What a minibinder needs to hold the Mga helix-turn-helix domain protein of Enterococcaceae

The surface in question is a mostly helical face of the Mga helix-turn-helix domain-containing protein from Enterococcaceae. Greasy side chains run through its middle, polar and charged ones are scattered around them, and an acidic stretch lies near the end of the chain shown. The binder is a 69-residue minibinder that covers this face with three helices and a loop. Every effect on binding described here is a computed judgment, taken from how a structure prediction model rates the interface; the structures are predicted too, and nothing has been measured.

Target sequence: MVVNSFDLYLANRLQEKGQTTLDALALKTKKSVATIRRSIQTLNQYFKPSKQFVITEAKIISNMRYRDLITMIQNLNLTDFSTTATERLNYLVCLCVLQQTVNLSQMYDELAVSQSTKKKDRGTFLTILAQKKLTLTSLPGKGVTITGNEWALRTWACEYLMEIIEIDE

Starting binder sequence: MTKEERKELYRELAMKIFEMGSKTKSKKGKKIAVKFLIDIKPVAGKSKNLNKERVKEVLEIAEESIKNA

Predicted structure:
């Protein structure tokens, strides 16, 4: 099982409230109770028993500290998190800003995506990058980099990393 | 805390972690910084309960992880 962004949102809400019901959570998130249960099962794989979310009599109880949640997130492997093409591109952009070149083959191995996904990503990446007048450039022996306007590249990284999407109550 | 103050608090948090990634010489540390920033969005960037205490906890964990890479 792999953690996704909804799972992490759910974990944060449970950590904040300490206790809620499956029905209340399903209503708030607009997800089925079955989806909520699967998300909790997935999350609990990453916590020791004393920090796990507990379901009893249709209540969900959390005793973890915020620090416990952040420590779990810090310890997630790249293979433990499901990524979309957009997330993989944003990851690549941010790495290029920080370290100039990225070993793309190694990046995809660490993300555990298929070769067909890697090939599809390349077309998608080039299309999106071209809209911002950026391109992927191969540097033999070093990896890939993103070339074009440096300001556009840094602006993209800043906007992505600092974007805040409000969560309804 | 107002919505705008919370947004600015998160931007400060994100920038500090990004700077940690920029300053480290470790390629693994840079990957940790970027990965961490992506993963904390649901629990910090989208959280109505973000405050200075929570930011401090995130920064402490990020700093230790990047230093140890």
């Amino acid at each position: 099982m792999v953690v996704n962004s909804f799972d992490l949102y759910l974990a944060n809400r449970l950590q904040e409230k300490g206790q809620t019901t499956l029905d209340a959570l399903a209503l708030k998130t607009k997800k089925s109770v079955a989806t909520i249960r699967r998300s909790i099962q997935t999350l609990n794989q990453y916590f020791k028993p004393s920090k796990q979310f507990v379901i009893t009599e249709a209540k969900i109880i959390s005793n973890m500290r915020y620090r416990d949640l952040i420590t779990m997130i810090q310890n997630l492997n790249l293979t433990d998190f499901s990524t979309t093409a957009t997330e993989r591109l944003n990851y690549l952009v941010c790495l290029c800003v920080l370290q100039q070149t990225v070993n793309l083959s190694q990046m995809y191995d660490e993300l555990a995506v298929s070769q067909s996904t890697k090939k599809k990503d390349r077309g998608t990446f080039l299309t999106i990058l071209a809209q911002k007048k950026l391109t992927l450039t191969s540097l033999p022996g070093k990896g890939v980099t993103i070339t074009g306007n440096e300001w556009a590249l840094r602006t993209w990284a800043c906007e992505y990393l600092m974007e805040i999407i409000e969560i309804d109550e | 805390m107002t919505k705008e103050e919370r947004k600015e608090l998160y931007r400060e948090l994100a920038m500090k972690i990004f700077e940690m990634g920029s300053k480290t010489k470790s390629k693994k540390g840079k990957k940790i910084a970027v990965k961490f920033l992506i993963d904390i969005k649901p629990v910090a960037g989208k959280s109505k309960n973000l405050n200075k205490e929570r930011v401090k906890e995130v920064l402490e964990i990020a700093e230790e992880s990047i230093k140890n890479a």

In the starting model, binder helix 2 runs over the greasy middle. Its Val34 sits against target Tyr91, Cys94, Leu95 and Leu98, its Phe36 against Ile70, Ile73 and Gln74, and its Pro42 against Ser5, Leu8 and Tyr9. Helix 1 places Phe18 on target Val97, Leu98 and Leu161. Helix 3 lays Val58 and Ile61 near target Tyr66 and Ile70. Charged pairs ring this core: binder Lys31 with target Glu110, Lys41 with Glu163, and Arg54 with Glu16. This design is the first reference, and each step below is compared with the best design so far.

The first step is a single loop substitution, K48E. It is favored by the calculation and becomes the new reference. The old Lys48 only grazes the target's tail, from Glu166 to Glu169. The new Glu48 forms salt bridges with target Arg13 and Lys28 and rests on Ile167. A negative side chain probably suits this spot because two positive target residues are within reach.

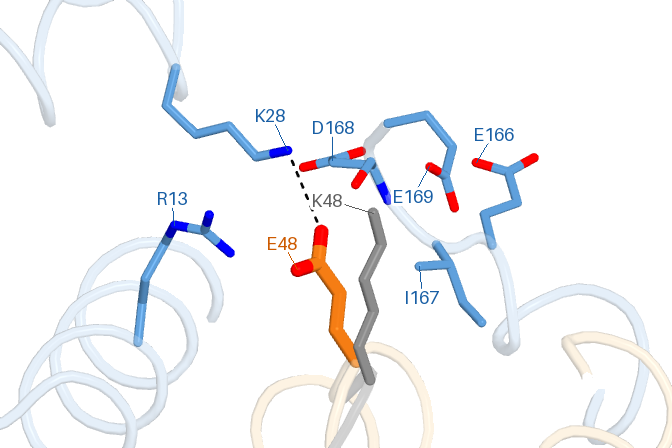
Close-up of K48E, with the old side chain in gray, the new one in orange and target residues Arg13, Lys28, Glu166, Ile167, Asp168 and Glu169 in blue. These views use one predicted model apiece and draw its polar contacts as dashes; the discussion ignores those that don't recur across predictions.

Next come three substitutions together: F18H on helix 1, with I38L and P42I on helix 2. The set is strongly disfavored by the calculation, so the reference stays. His18 keeps target Val97 and Leu98 but loses Cys94, while Leu38 lies against Tyr91 and Tyr160. Ile42 holds only Leu8, where Pro42 also touches Ser5 and Tyr9. The thinner contacts at 18 and 42 may both contribute, but this step can't divide the blame.

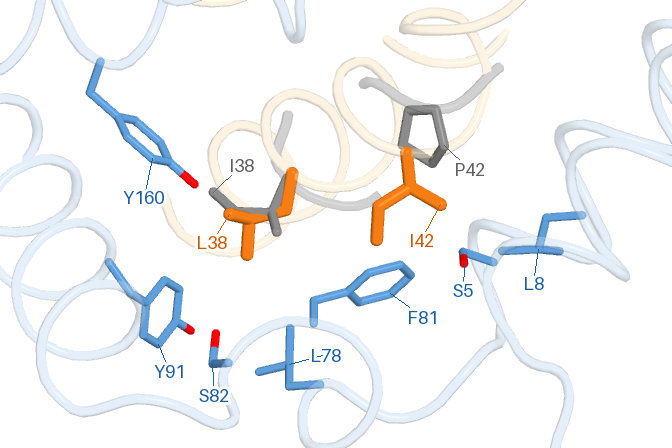
Close-up of I38L and P42I, with target residues Ser5, Leu8, Leu78, Phe81, Ser82, Tyr91 and Tyr160.

The following step combines S22A on helix 1, F36W on helix 2 and K46T in the loop. The calculation favors the trio, and all three carry forward into the reference. Trp36 covers the same target residues as Phe36 did: Ile70, Ile73 and Gln74. Thr46 keeps Tyr9 and adds Ile165, and Ala22, like Ser22, only brushes Leu98. A larger aromatic ring on a greasy patch is a plausible source of the gain, though the three changes are not separated.

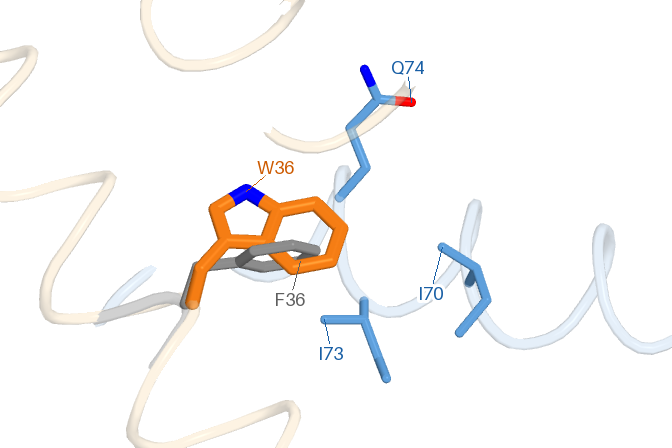
Close-up of F36W, with target residues Ile70, Ile73 and Gln74.

On helix 1, R11W is tried alone. The calculation neither favors nor disfavors it, and the reference keeps Arg11. Both side chains lie against target Met162, and Trp11 adds a hydrogen bond to that residue's backbone. Elsewhere, binder Glu48 loses its salt bridge with target Arg13, which may offset whatever the tryptophan brings.

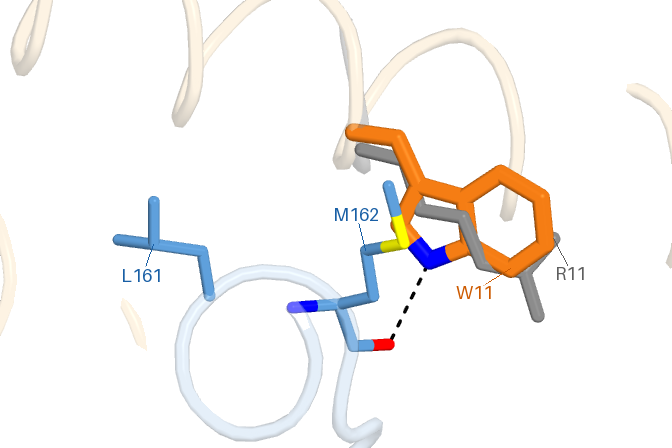
Close-up of R11W, with target residues Leu161 and Met162.

A14H on helix 1 and R54K on helix 3 are then tested as a pair. The result is level with the reference, which is left unchanged. His14 still touches target Leu161, as Ala14 does, although binder Met15, Phe18 and Leu37 all let go of that leucine. Lys54 keeps the salt bridge with target Glu16 and the contact with Tyr66. Since lysine and arginine are both positive, the preserved pairing at 54 is unsurprising.

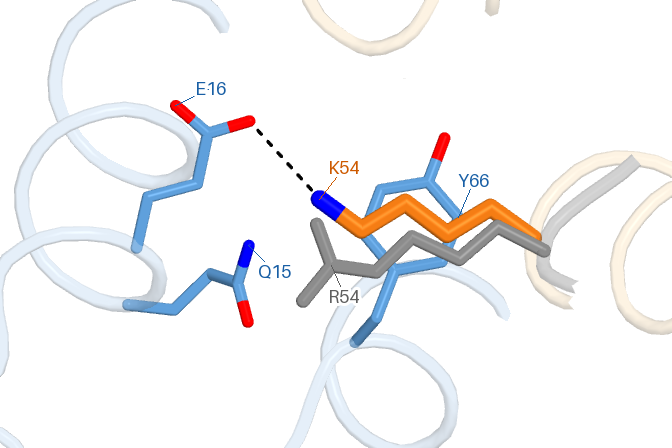
Close-up of R54K, with target residues Gln15, Glu16 and Tyr66.

Position 42 on helix 2 returns in the single substitution P42H. It is strongly disfavored by the calculation, and Pro42 remains. The proline rests on target Ser5, Leu8 and Tyr9; His42 keeps only Leu8, though its backbone gains a hydrogen bond to Asn12. This time nothing else is changed, so the penalty belongs to this position. Losing the Ser5 and Tyr9 contacts is a likely part of it, as it may be for the isoleucine tried earlier.

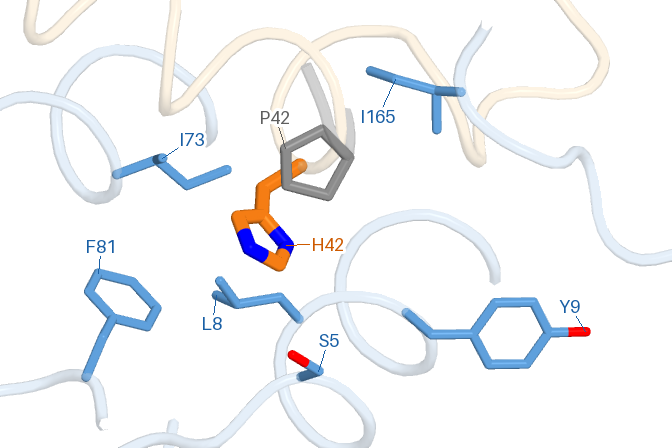
Close-up of P42H, with target residues Ser5, Leu8, Tyr9, Ile73, Phe81 and Ile165.

Another set of three follows: K3R on helix 1, L50I in the loop and I61N on helix 3. The calculation disfavors it heavily, and the model no longer places the binder with confidence, so there are no new contacts to read. In the reference, Lys3 pairs with target Glu166, Leu50 grazes Tyr66, and Ile61 lies on Arg67, Ile70 and Gln74. K3R keeps the charge and L50I keeps the greasy character, so the polar asparagine at 61 is the natural suspect, but that is an inference the step can't confirm.

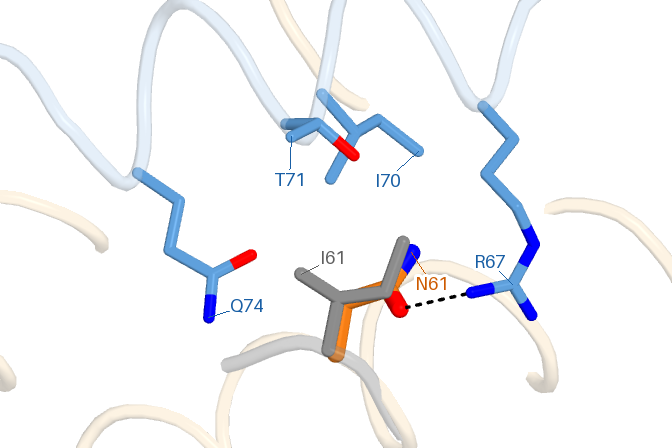
Close-up of I61N, with target residues Arg67, Ile70, Thr71 and Gln74.

N49K in the loop is now paired with E57L on helix 3. This pair is also strongly disfavored by the calculation, and the reference holds. Asn49 touches target Glu16 and its backbone hydrogen-bonds there; Lys49 has no steady contact in the new model. Leu57 gains Tyr66 and Ile70 but gives up the salt bridge that Glu57 makes with Arg67. The whole binder also shifts on the target, so neither substitution can be blamed alone.

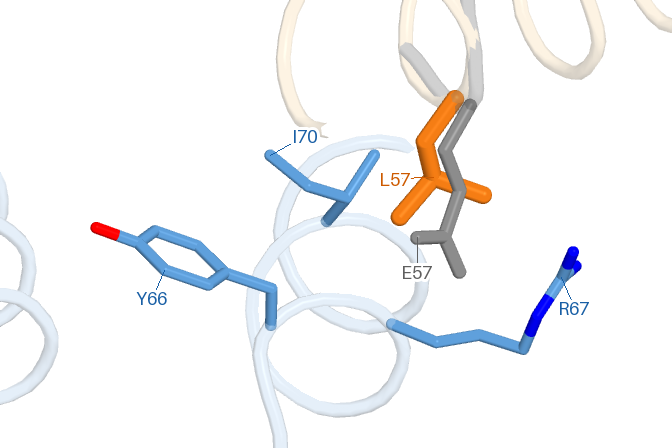
Close-up of E57L, with target residues Tyr66, Arg67 and Ile70.

With D39Y on helix 2, a small acidic residue gives way to a large aromatic one. The calculation sees no real change, and Asp39 stays. Asp39 merely skims target Leu8, Ile73, Leu76 and Phe81, whereas Tyr39 settles firmly on the last three. Meanwhile, neighboring Lys35 loses its hydrogen bond to the backbone of Ile73 and its contacts with Leu76 and Asn77, which perhaps cancels the gain.

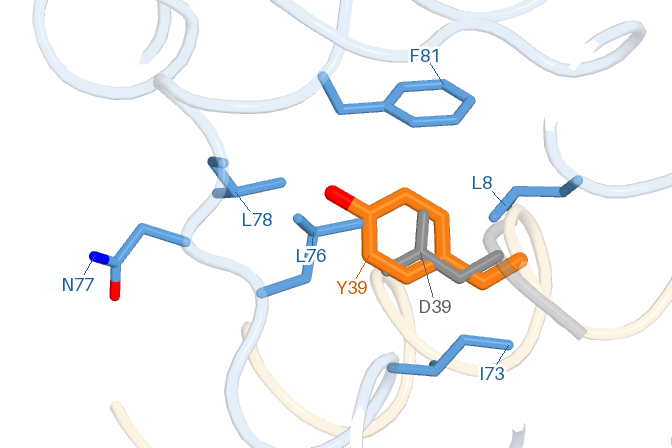
Close-up of D39Y, with target residues Leu8, Ile73, Leu76, Asn77, Leu78 and Phe81.

Near the end of helix 3, S65E is made by itself. It is disfavored by the calculation, though not drastically, and Ser65 is retained. The serine hydrogen-bonds to target Gln74, while Glu65 hardly touches that residue. The missing hydrogen bond probably accounts for at least some of the drop.

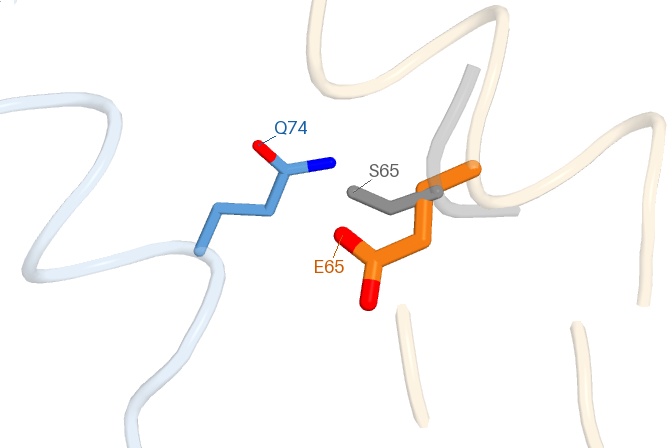
Close-up of S65E, with target residue Gln74.

Two positions seen before are now changed together, as D39L on helix 2 and N49K in the loop. The calculation favors the pair, and both substitutions join the reference. Leu39 packs against target Leu8, Ile73, Leu76 and Phe81, all of which Asp39 only skims. Lys49 keeps its backbone hydrogen bond to Glu16 and adds one from its side chain to that residue's backbone. A greasy side chain fits greasy surroundings at 39, but the share due to each substitution is unknown.

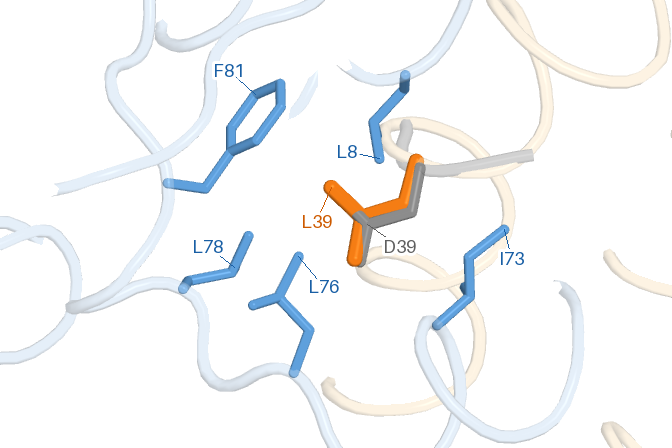
Close-up of D39L, with target residues Leu8, Ile73, Leu76, Leu78 and Phe81.

K31I on helix 2 is grouped with E57K and I61M on helix 3. Taken together they come out even, and the reference does not move. Ile31 loses the salt bridge that Lys31 makes with target Glu110. Lys57 replaces an attraction to Arg67 with a like charge beside it. Met61 still covers Ile70 and Gln74, and its backbone gains a hydrogen bond to the latter. The contacts alone don't explain why losing two salt bridges costs so little here.

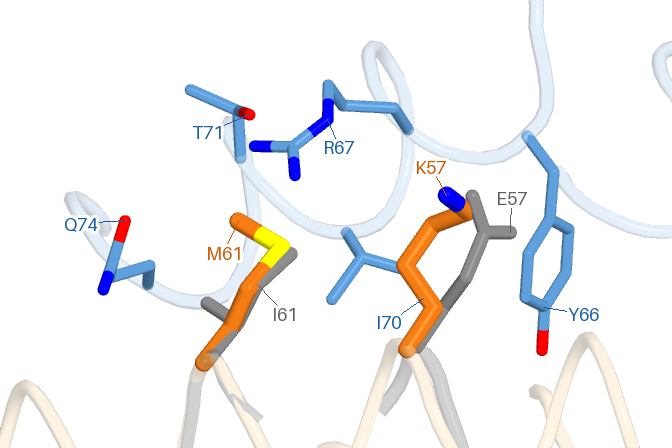
Close-up of I61M and E57K, with target residues Tyr66, Arg67, Ile70, Thr71 and Gln74.

In the next step, A22L on helix 1 accompanies K35H on helix 2. The calculation disfavors the combination, so Ala22 and Lys35 stay. Leu22 makes fuller contact with target Leu98. His35 keeps Leu78 and gains a hydrogen bond to Tyr91, but it gives up the hydrogen bonds Lys35 makes to the backbone of Gln74 and Leu76. That loss may outweigh the gains, though the two substitutions are not tested apart.

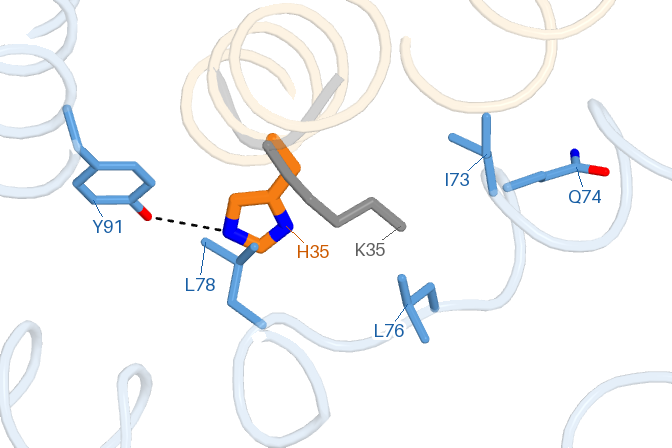
Close-up of K35H, with target residues Ile73, Gln74, Leu76, Leu78 and Tyr91.

I40L on helix 2 and T46L in the loop form another pair. The calculation is indifferent to it, and the reference stands. Ile40 has only glancing contact with target Ile70 and Ile73, and Leu40 has none that lasts. Leu46 keeps Tyr9 and Ile165 but drops Ile164. Extra greasy bulk at 46 therefore brings no added contact, which fits the flat result.

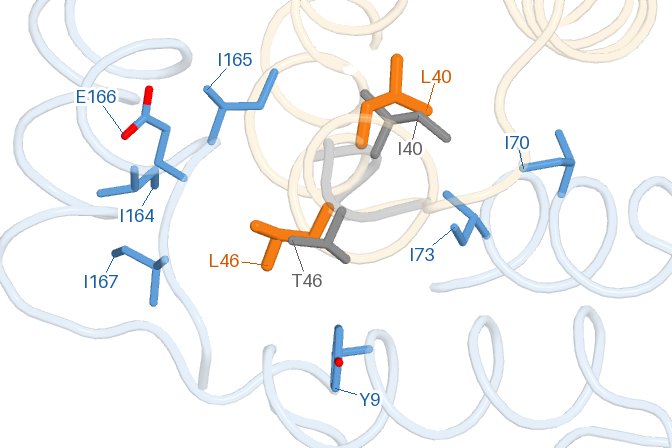
Close-up of T46L and I40L, with target residues Tyr9, Ile70, Ile73, Ile164, Ile165, Glu166 and Ile167.

Three substitutions arrive at once in V34R and K35P on helix 2 and V58R on helix 3. They are strongly disfavored by the calculation, and no trustworthy placement of the binder survives. In the reference, Val34 lies on target Tyr91, Cys94 and Leu95, Val58 on Tyr66 and Ile70, and Lys35 hydrogen-bonds to the backbone of Gln74 and Leu76. Putting two charged arginines where valines meet mostly greasy or aromatic surface is a probable cause, but the proline could matter as well.

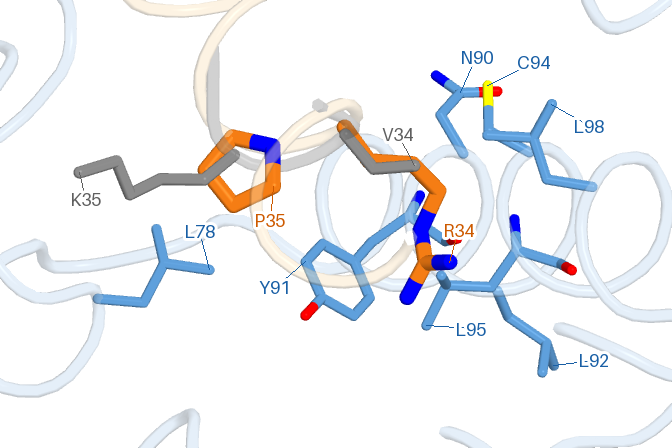
Close-up of V34R and K35P, with the variant laid onto the earlier design's pose and target residues Leu78, Asn90, Tyr91, Leu92, Cys94, Leu95 and Leu98.

The last step joins V34A and K41R, both on helix 2. The calculation rates it about equal to the reference, which remains as it is. Ala34 still touches target Tyr91 and Leu95 but loses Cys94. Arg41 leaves Tyr160 and Glu163, including the salt bridge Lys41 makes with Glu163, and lies on Ile164 instead. The contacts give no clear reason why these losses go unpunished.

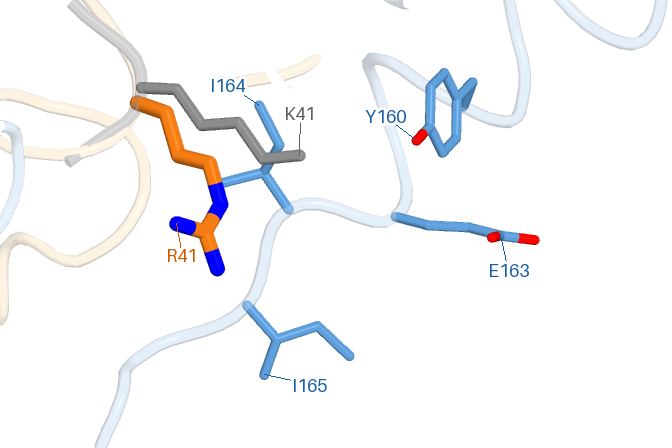
Close-up of K41R, with target residues Tyr160, Glu163, Ile164 and Ile165.

The overall best is therefore the design carrying S22A, F36W, D39L, K46T, K48E and N49K, which the calculation strongly favors over the starting binder.

Final binder sequence: MTKEERKELYRELAMKIFEMGAKTKSKKGKKIAVKWLILIKPVAGTSEKLNKERVKEVLEIAEESIKNA

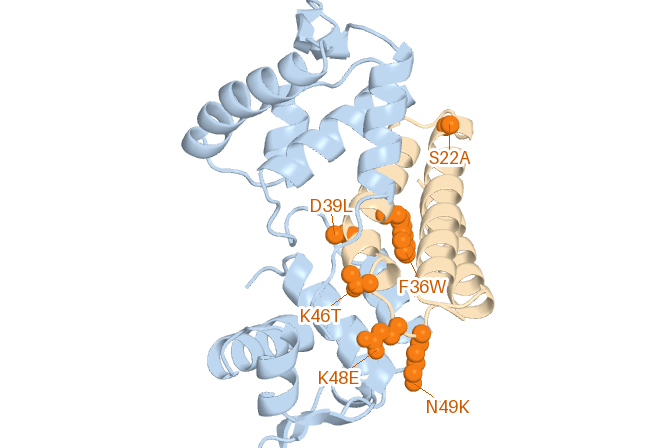
The whole final complex, with the target in pale blue, the binder in pale orange and the side chains that differ from the start shown as orange spheres.

What this target wants, as far as the predictions go, is a greasy helix 2 with well-placed polar contacts around it. Binder position 36 favors a large aromatic over target Ile70 and Ile73, and position 39 favors leucine near Leu8, Ile73, Leu76 and Phe81, though both gains came in company and tyrosine at 39 changed nothing. Position 42 favors proline on Ser5 and Leu8: histidine alone is heavily penalized, and isoleucine fails within a group. Positions 34, 58 and 61 look best kept greasy. Alanine at 34 and methionine at 61 are tolerated in their sets, whereas the sets with arginine at 34 and 58 or asparagine at 61 lose the predicted pose.

Around that core, position 48 favors a negative side chain facing Arg13 and Lys28, the clearest single gain. Position 54 favors a positive one facing Glu16, and lysine appears to serve as well as arginine. Position 65 favors a small serine that can hydrogen-bond to Gln74, not glutamate. Lysine is the safer choice at 35, since both sets that replace it do worse. Lysine at 49 is less settled, favored beside Leu39 but not beside Leu57. The salt bridges from 31, 41 and 57 look sensible, yet sets that remove them can break even, so they seem less critical than the greasy core. The main things to avoid are charge or polarity in that core and any replacement of Pro42 that gives up its contacts.